The target is the signal recognition particle 19 kDa protein from a Thermoplasmatales archaeon.

Target sequence: MREEQRYVLWPVYFDRRATRKQGRRVAREQAVPNPRTDEVLRAARKAGLEAEKQEKAAYPGRWWQREGRILVETEQSKTDIIHAVAQHLAKSRES

Starting nanobody, numbered sequentially along the chain: QVQLVESGGGLVQAGGSLRLSCAASGYIDDYLSVGWFRQAPGKEREGVAAMRPFSDETLYADSVKGRFTISRDKGKNTVYLQMDSLKPEDTATYYCAASWIDGDDGLVTHWGQGTQVTVSS

Every structure and every change in binding described here is a prediction rather than a measurement.

## Design 1: I101T+L107P

In the binder's CDR3, Ile101 lies against target Trp10 and Tyr13, and Leu107 against target Gln65. The design ranks lower than the starting sequence and cannot be placed reliably on the target. Threonine offers less hydrophobic surface and proline constrains the backbone, so either could unsettle the loop.

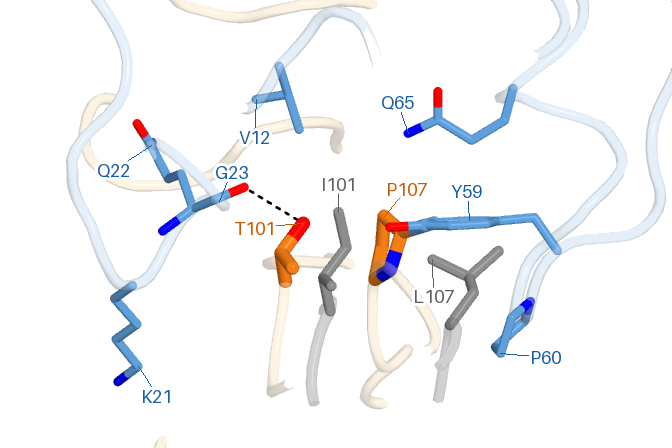
I101T+L107P near target Val12, Gln22 and Gln65, with old side chains gray, new ones orange and target residues blue. These views use one predicted model apiece and draw its polar contacts as dashes; only those that persist from model to model count as bonds in the text.

## Design 2: A50I+F54Q

In CDR2, Ala50 meets target Trp63 and Trp64, while Phe54 covers target Arg17, Ala18 and Gln22. This pair ranks far lower, with no dependable binding mode. Isoleucine may crowd the tryptophans, and glutamine gives up a broad aromatic face.

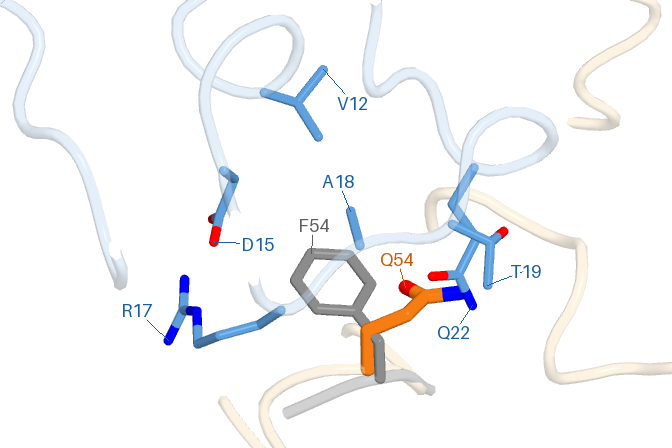
F54Q, laid onto the earlier design's pose, near target Arg17, Ala18 and Gln22.

## Design 3: L32Y+P53T+F54Y

Leu32 in CDR1 contacts target Val12, Pro53 grazes target Gln22, and Phe54 sits over target Arg17, Ala18 and Gln22. The design ranks higher and becomes the parent sequence.

Tyr32 keeps the leucine's contact, Thr53 hydrogen-bonds to target Gln22, and Tyr54 adds target Val12 to its partners. Binder Arg52 also gains a hydrogen bond to the backbone of target Trp64. Hydroxyl-bearing side chains plausibly suit this partly polar surface, though the credit cannot be divided.

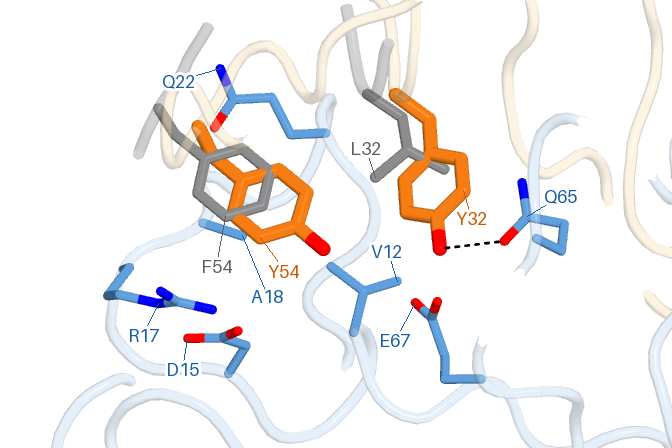
F54Y and L32Y with target Val12, Arg17, Ala18, Gln22 and Gln65.

## Design 4: S33G+L107M

Binder Ser33 rests against target Trp64, and binder Leu107 against target Gln65. The pair ranks higher, and both mutations pass into the parent sequence.

Gly33 hardly contacts the target, but Met107 settles among target Trp10, Gly61 and Trp64. That last tryptophan also gains a contact from binder Tyr32 and a hydrogen bond from binder Thr109, while binder Arg52 loses a salt bridge to target Glu67. Removing the serine side chain may let its neighbors close around the indole.

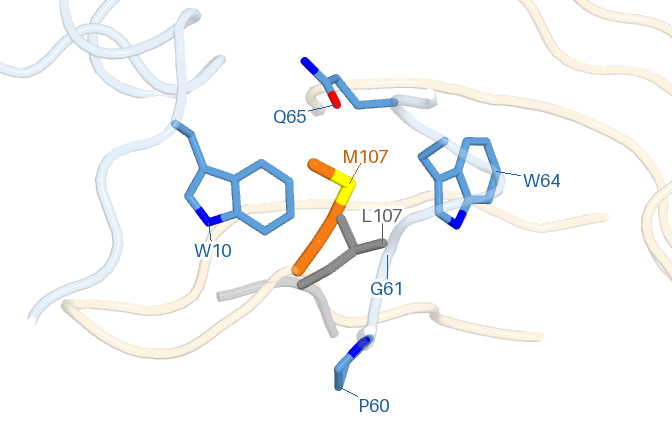
L107M with target Trp10, Gly61, Trp64 and Gln65.

## Design 5: D30T+Y32F+Y54F

Binder Asp30 forms a salt bridge with target Lys21. Binder Tyr32 touches target Val12, Trp64 and Gln65, and binder Tyr54 spans target Val12, Arg17, Ala18 and Gln22. The result ranks far lower than the parent sequence, and its placement is uncertain. The starting sequence docks with Phe54, so I suspect the lost charge or the Tyr32 hydroxyl more.

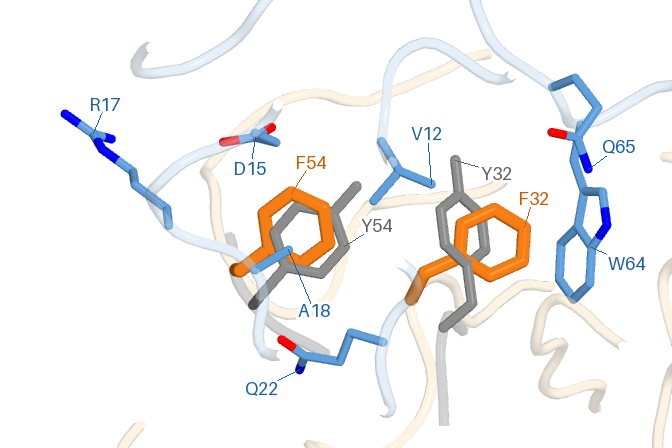
Y54F and Y32F near target Val12, Arg17, Gln22 and Trp64.

## Design 6: D29Q+V34Y+A97R

The backbone of binder Asp29 hydrogen-bonds to target Gln22. Binder Val34 skims target Trp64, and binder Ala97 lies against it. This design ranks far lower and yields no trustworthy complex. Tyrosine and arginine probably need more room than the space around the tryptophan allows.

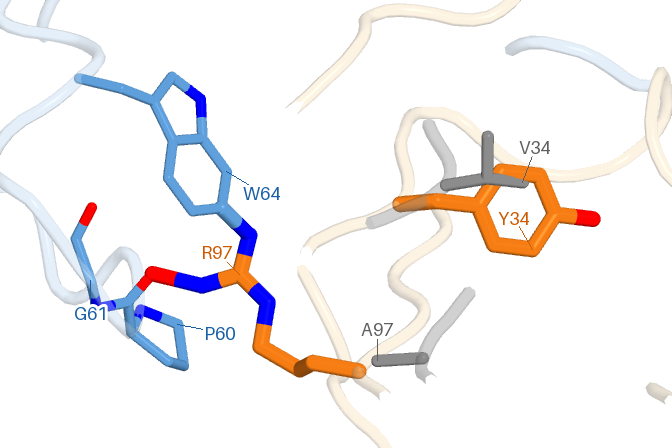
A97R and V34Y near target Pro60, Gly61 and Trp64.

## Design 7: R52E+D105N

Binder Arg52 hydrogen-bonds to the backbone of target Trp64, while binder Asp105 only brushes target Trp10. Together the mutations rank far lower.

Glu52 just reaches target Arg66, and Asn105 makes no lasting contact. Binder Tyr32 gains a hydrogen bond to target Gln65 but leaves Trp64. A carboxylate cannot donate a hydrogen bond as arginine does, which likely contributes.

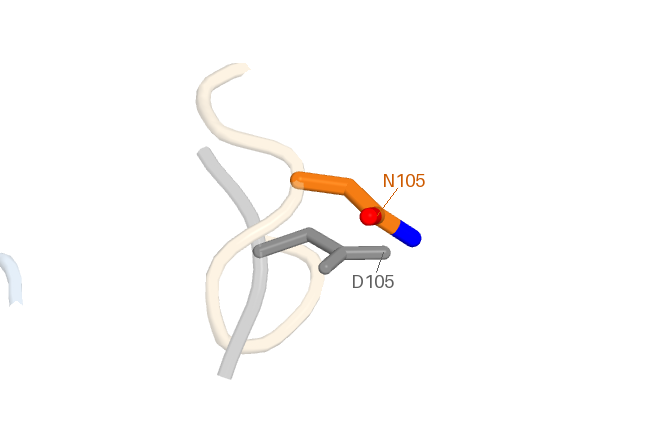
D105N, with no target residue close enough to be drawn.

## Design 8: R52V+I101Y

Here Arg52, with its bond to the target Trp64 backbone, changes along with Ile101, which contacts target Trp10. The design ranks far lower.

Tyr101 touches target Trp10 and Val12, but Val52 cannot replace the hydrogen bond. Binder Met107 loses target Trp10 and Gly61, and binder Thr109 loses its bond to target Trp64. The added aromatic contact apparently does not pay for this loosening.

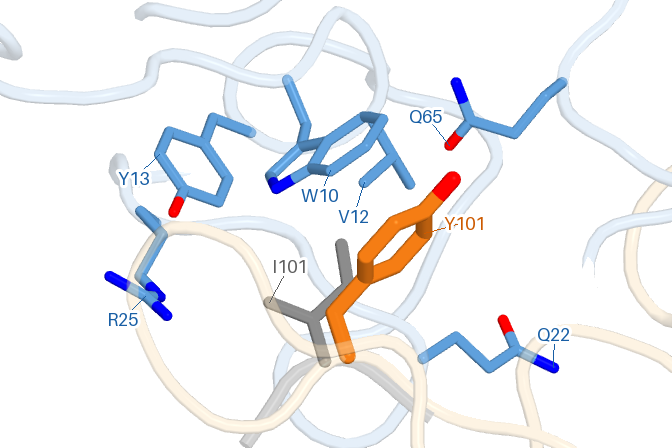
I101Y with target Trp10, Val12 and Tyr13.

## Design 9: Y31F+Y32N+R52Y

Binder Tyr31 grazes target Gln22, Tyr32 contacts target Val12, Trp64 and Gln65, and Arg52 bonds to the target Trp64 backbone. The combination ranks far lower.

Phe31 stays marginal, Tyr52 preserves the backbone bond, and Asn32 finds the backbone of target Gln22. However, the Tyr32 ring is gone, and binder Met107 and Thr109 both loosen their hold on target Trp64. New polar contacts seem a poor substitute for enclosing that tryptophan.

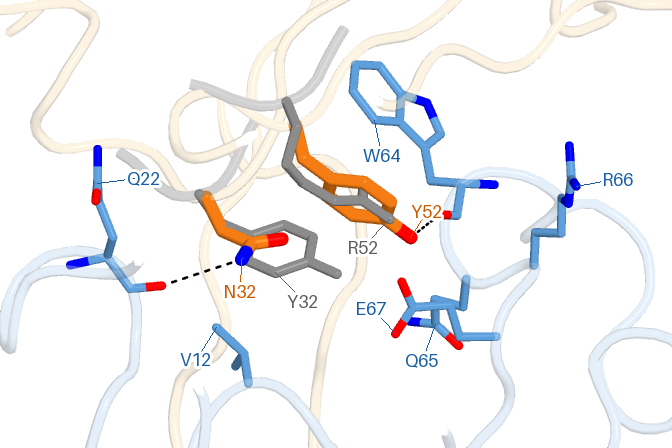
Y32N and R52Y with target Val12, Gln22, Trp64 and Gln65.

## Design 10: Y32M+V34I

In CDR1, Tyr32 bridges target Val12, Trp64 and Gln65, while Val34 sits at the fringe of target Trp64. The design ranks far lower, without a convincing docked position. Flexible methionine may be unable to stand in for a rigid ring with a hydroxyl, though the extra bulk at 34 could also matter.

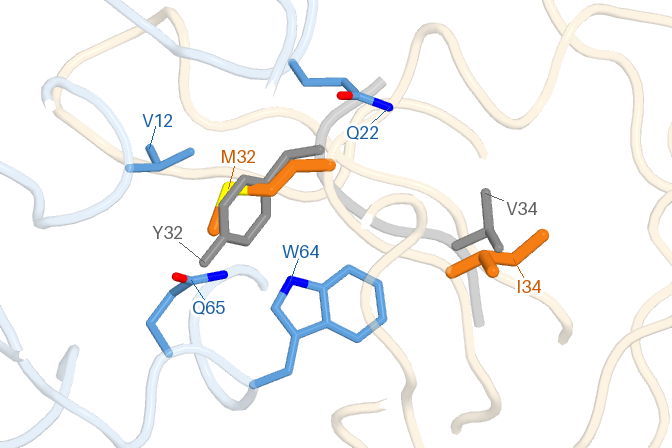
Y32M and V34I near target Val12, Gln22, Trp64 and Gln65.

## Design 11: V34D+G35E

Binder Val34 and Gly35 each make only glancing contact with target Trp64. With both made acidic, the design ranks far lower and the complex is unresolved. These positions usually lie within the nanobody's sheet, where charges could disturb the fold as well as the hydrophobic interface.

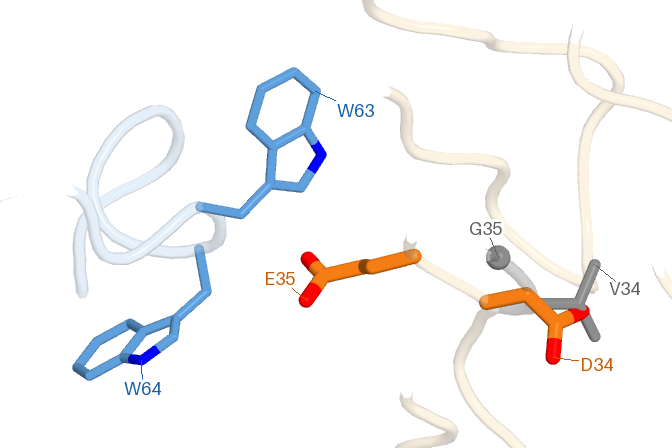
G35E and V34D near target Trp63 and Trp64.

## Design 12: G103P+M107L

In CDR3, the Gly103 backbone hydrogen-bonds to target Arg25, and Met107 contacts target Trp10, Gly61 and Trp64. This design ranks higher and takes over as the parent sequence.

The Pro103 backbone bonds to target Lys78, and Leu107 keeps the methionine's partners, so that site does not require methionine. Binder Asp105 now contacts and hydrogen-bonds to target Tyr13, and binder Arg52 adds a bond to target Gln65. Proline may hold the loop in a favorable shape, although it is not tested alone.

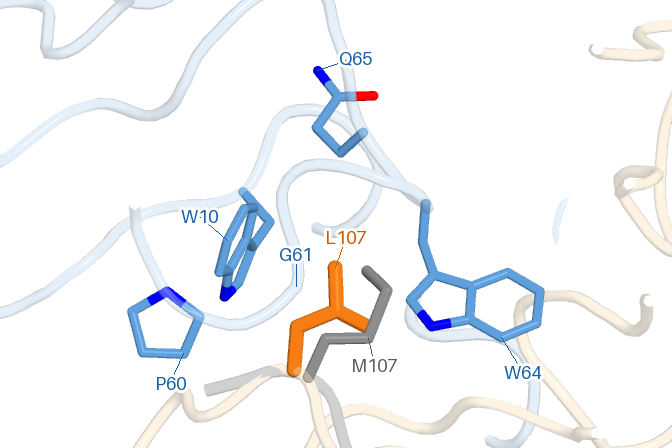
M107L with target Trp10, Gly61 and Trp64.

## Design 13: D29N+Y32P

Binder Asp29 bonds through its backbone to target Gln22. Binder Tyr32 lies against target Val12 and Trp64 and hydrogen-bonds to Gln65. The pair ranks far lower.

Asn29 retains the backbone bond, but Pro32 touches only target Gln22, and binder Arg52 loses its bonds to target Trp64 and Gln65. Proline is the likelier cause, since Tyr32 appears to support the neighboring interactions too.

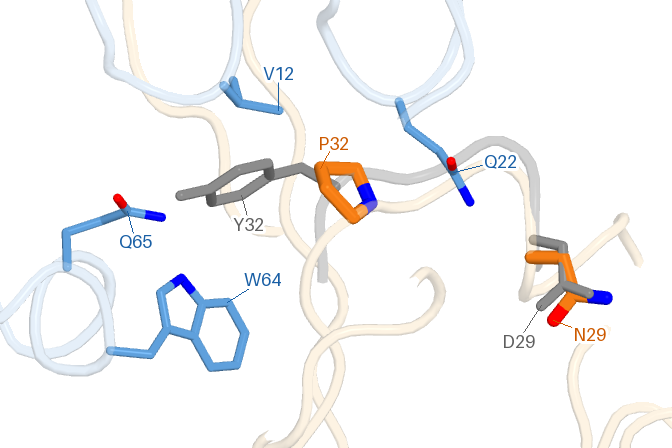
Y32P and D29N with target Val12, Gln22, Trp64 and Gln65.

## Design 14: L59Q+D102S+D104A

Binder Leu59 leans on target Trp63 and Arg66, while binder Asp102 and Asp104 lightly touch target Arg25 and Lys78, respectively. The design ranks far lower and has no well-defined placement. It may suffer from losing a hydrophobic contact, from losing negative charge near basic target residues, or both.

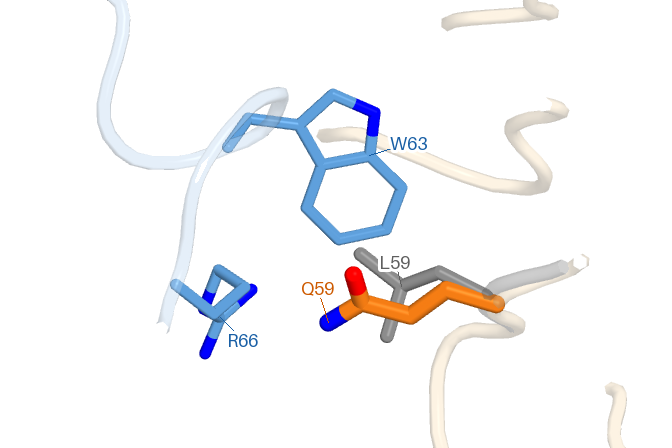
L59Q, laid onto the earlier design's pose, near target Trp63 and Arg66.

## Design 15: G33A+R52L+D105G

Binder Gly33 skims target Trp64, and Arg52 bonds to target Trp64 and Gln65. In the current parent sequence, Asp105 contacts target Val8, hydrogen-bonds to Tyr13 and forms a salt bridge with Lys78, while its backbone bonds to target Trp10. The design ranks lower.

Ala33 meets target Trp64, but Leu52 makes neither of arginine's bonds and Gly105 keeps only the backbone bond. Binder Tyr32 also leaves target Trp64. The missing polar side chains probably outweigh the added methyl group.

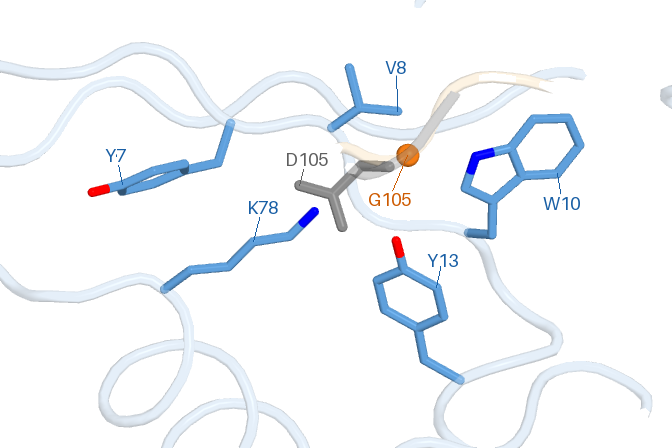
D105G with target Val8, Trp10, Tyr13 and Lys78.

## Design 16: Y32I+I101L+L107A

Binder Tyr32 engages target Val12, Trp64 and Gln65. Binder Ile101 lies against target Trp10 and Tyr13, with a backbone bond to Arg25, and binder Leu107 sits among target Trp10, Gly61 and Trp64. The design ranks far lower and cannot be docked with confidence. All the replacements are hydrophobic, which suggests that size and shape matter too.

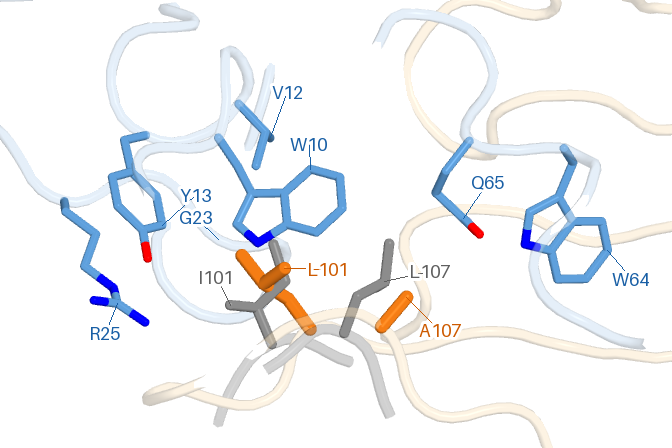
I101L and L107A near target Trp10, Tyr13 and Trp64.

## Design 17: V34I+L59A

Binder Val34 borders target Trp64, and binder Leu59 contacts target Trp63 and Arg66. This pair ranks far lower.

Ile34 remains peripheral, while Ala59 scarcely reaches the leucine's partners. Lost cover over target Trp63 is the simplest explanation, but V34I also appears in design 10 and may carry its own cost.

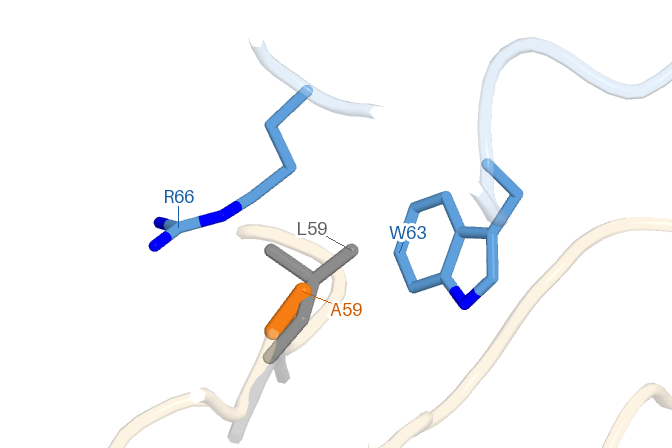
L59A with target Trp63 and Arg66.

## What the predictions favor

Design 12 is the best overall and ranks far higher than the starting sequence. Its net mutations are L32Y+S33G+P53T+F54Y+G103P, with position 107 back at leucine.

Final sequence: QVQLVESGGGLVQAGGSLRLSCAASGYIDDYYGVGWFRQAPGKEREGVAAMRTYSDETLYADSVKGRFTISRDKGKNTVYLQMDSLKPEDTATYYCAASWIDPDDGLVTHWGQGTQVTVSS

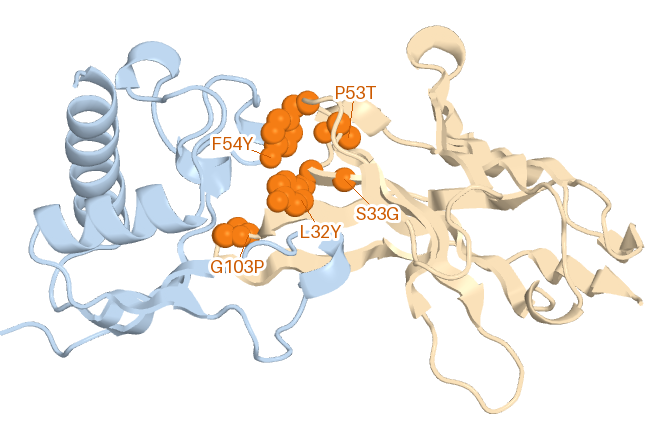
The final complex, with the target pale blue, the binder pale orange and side chains that differ from the start as orange spheres.

The predictions favor a close enclosure of the target's helical Trp63 and Trp64. Binder Tyr32, Phe37, Leu59 and Leu107 supply the large hydrophobic surfaces, while Gly33, Ala50, Ala97, Ser99 and Thr109 are small enough to leave room. Binder Ile101 and Leu107 extend this cover to target Trp10.

Around that core, the models favor well-placed polar groups. Binder Tyr32 and Arg52 bond to target Gln65, and Arg52 also to the Trp64 backbone. Binder Thr53 bonds to target Gln22, beside an aromatic ring at 54. Binder Asp30 and Asp105 pair with target Lys21 and Lys78, with Pro103 perhaps steadying CDR3.

Because mutations are always tested together, the cautions are inferences. The predictions argue against replacing binder Tyr32 or Arg52, adding bulk or charge at 34, 35, 50 or 97, trimming the leucines at 59 and 107, and removing acidic groups that face the target's basic residues.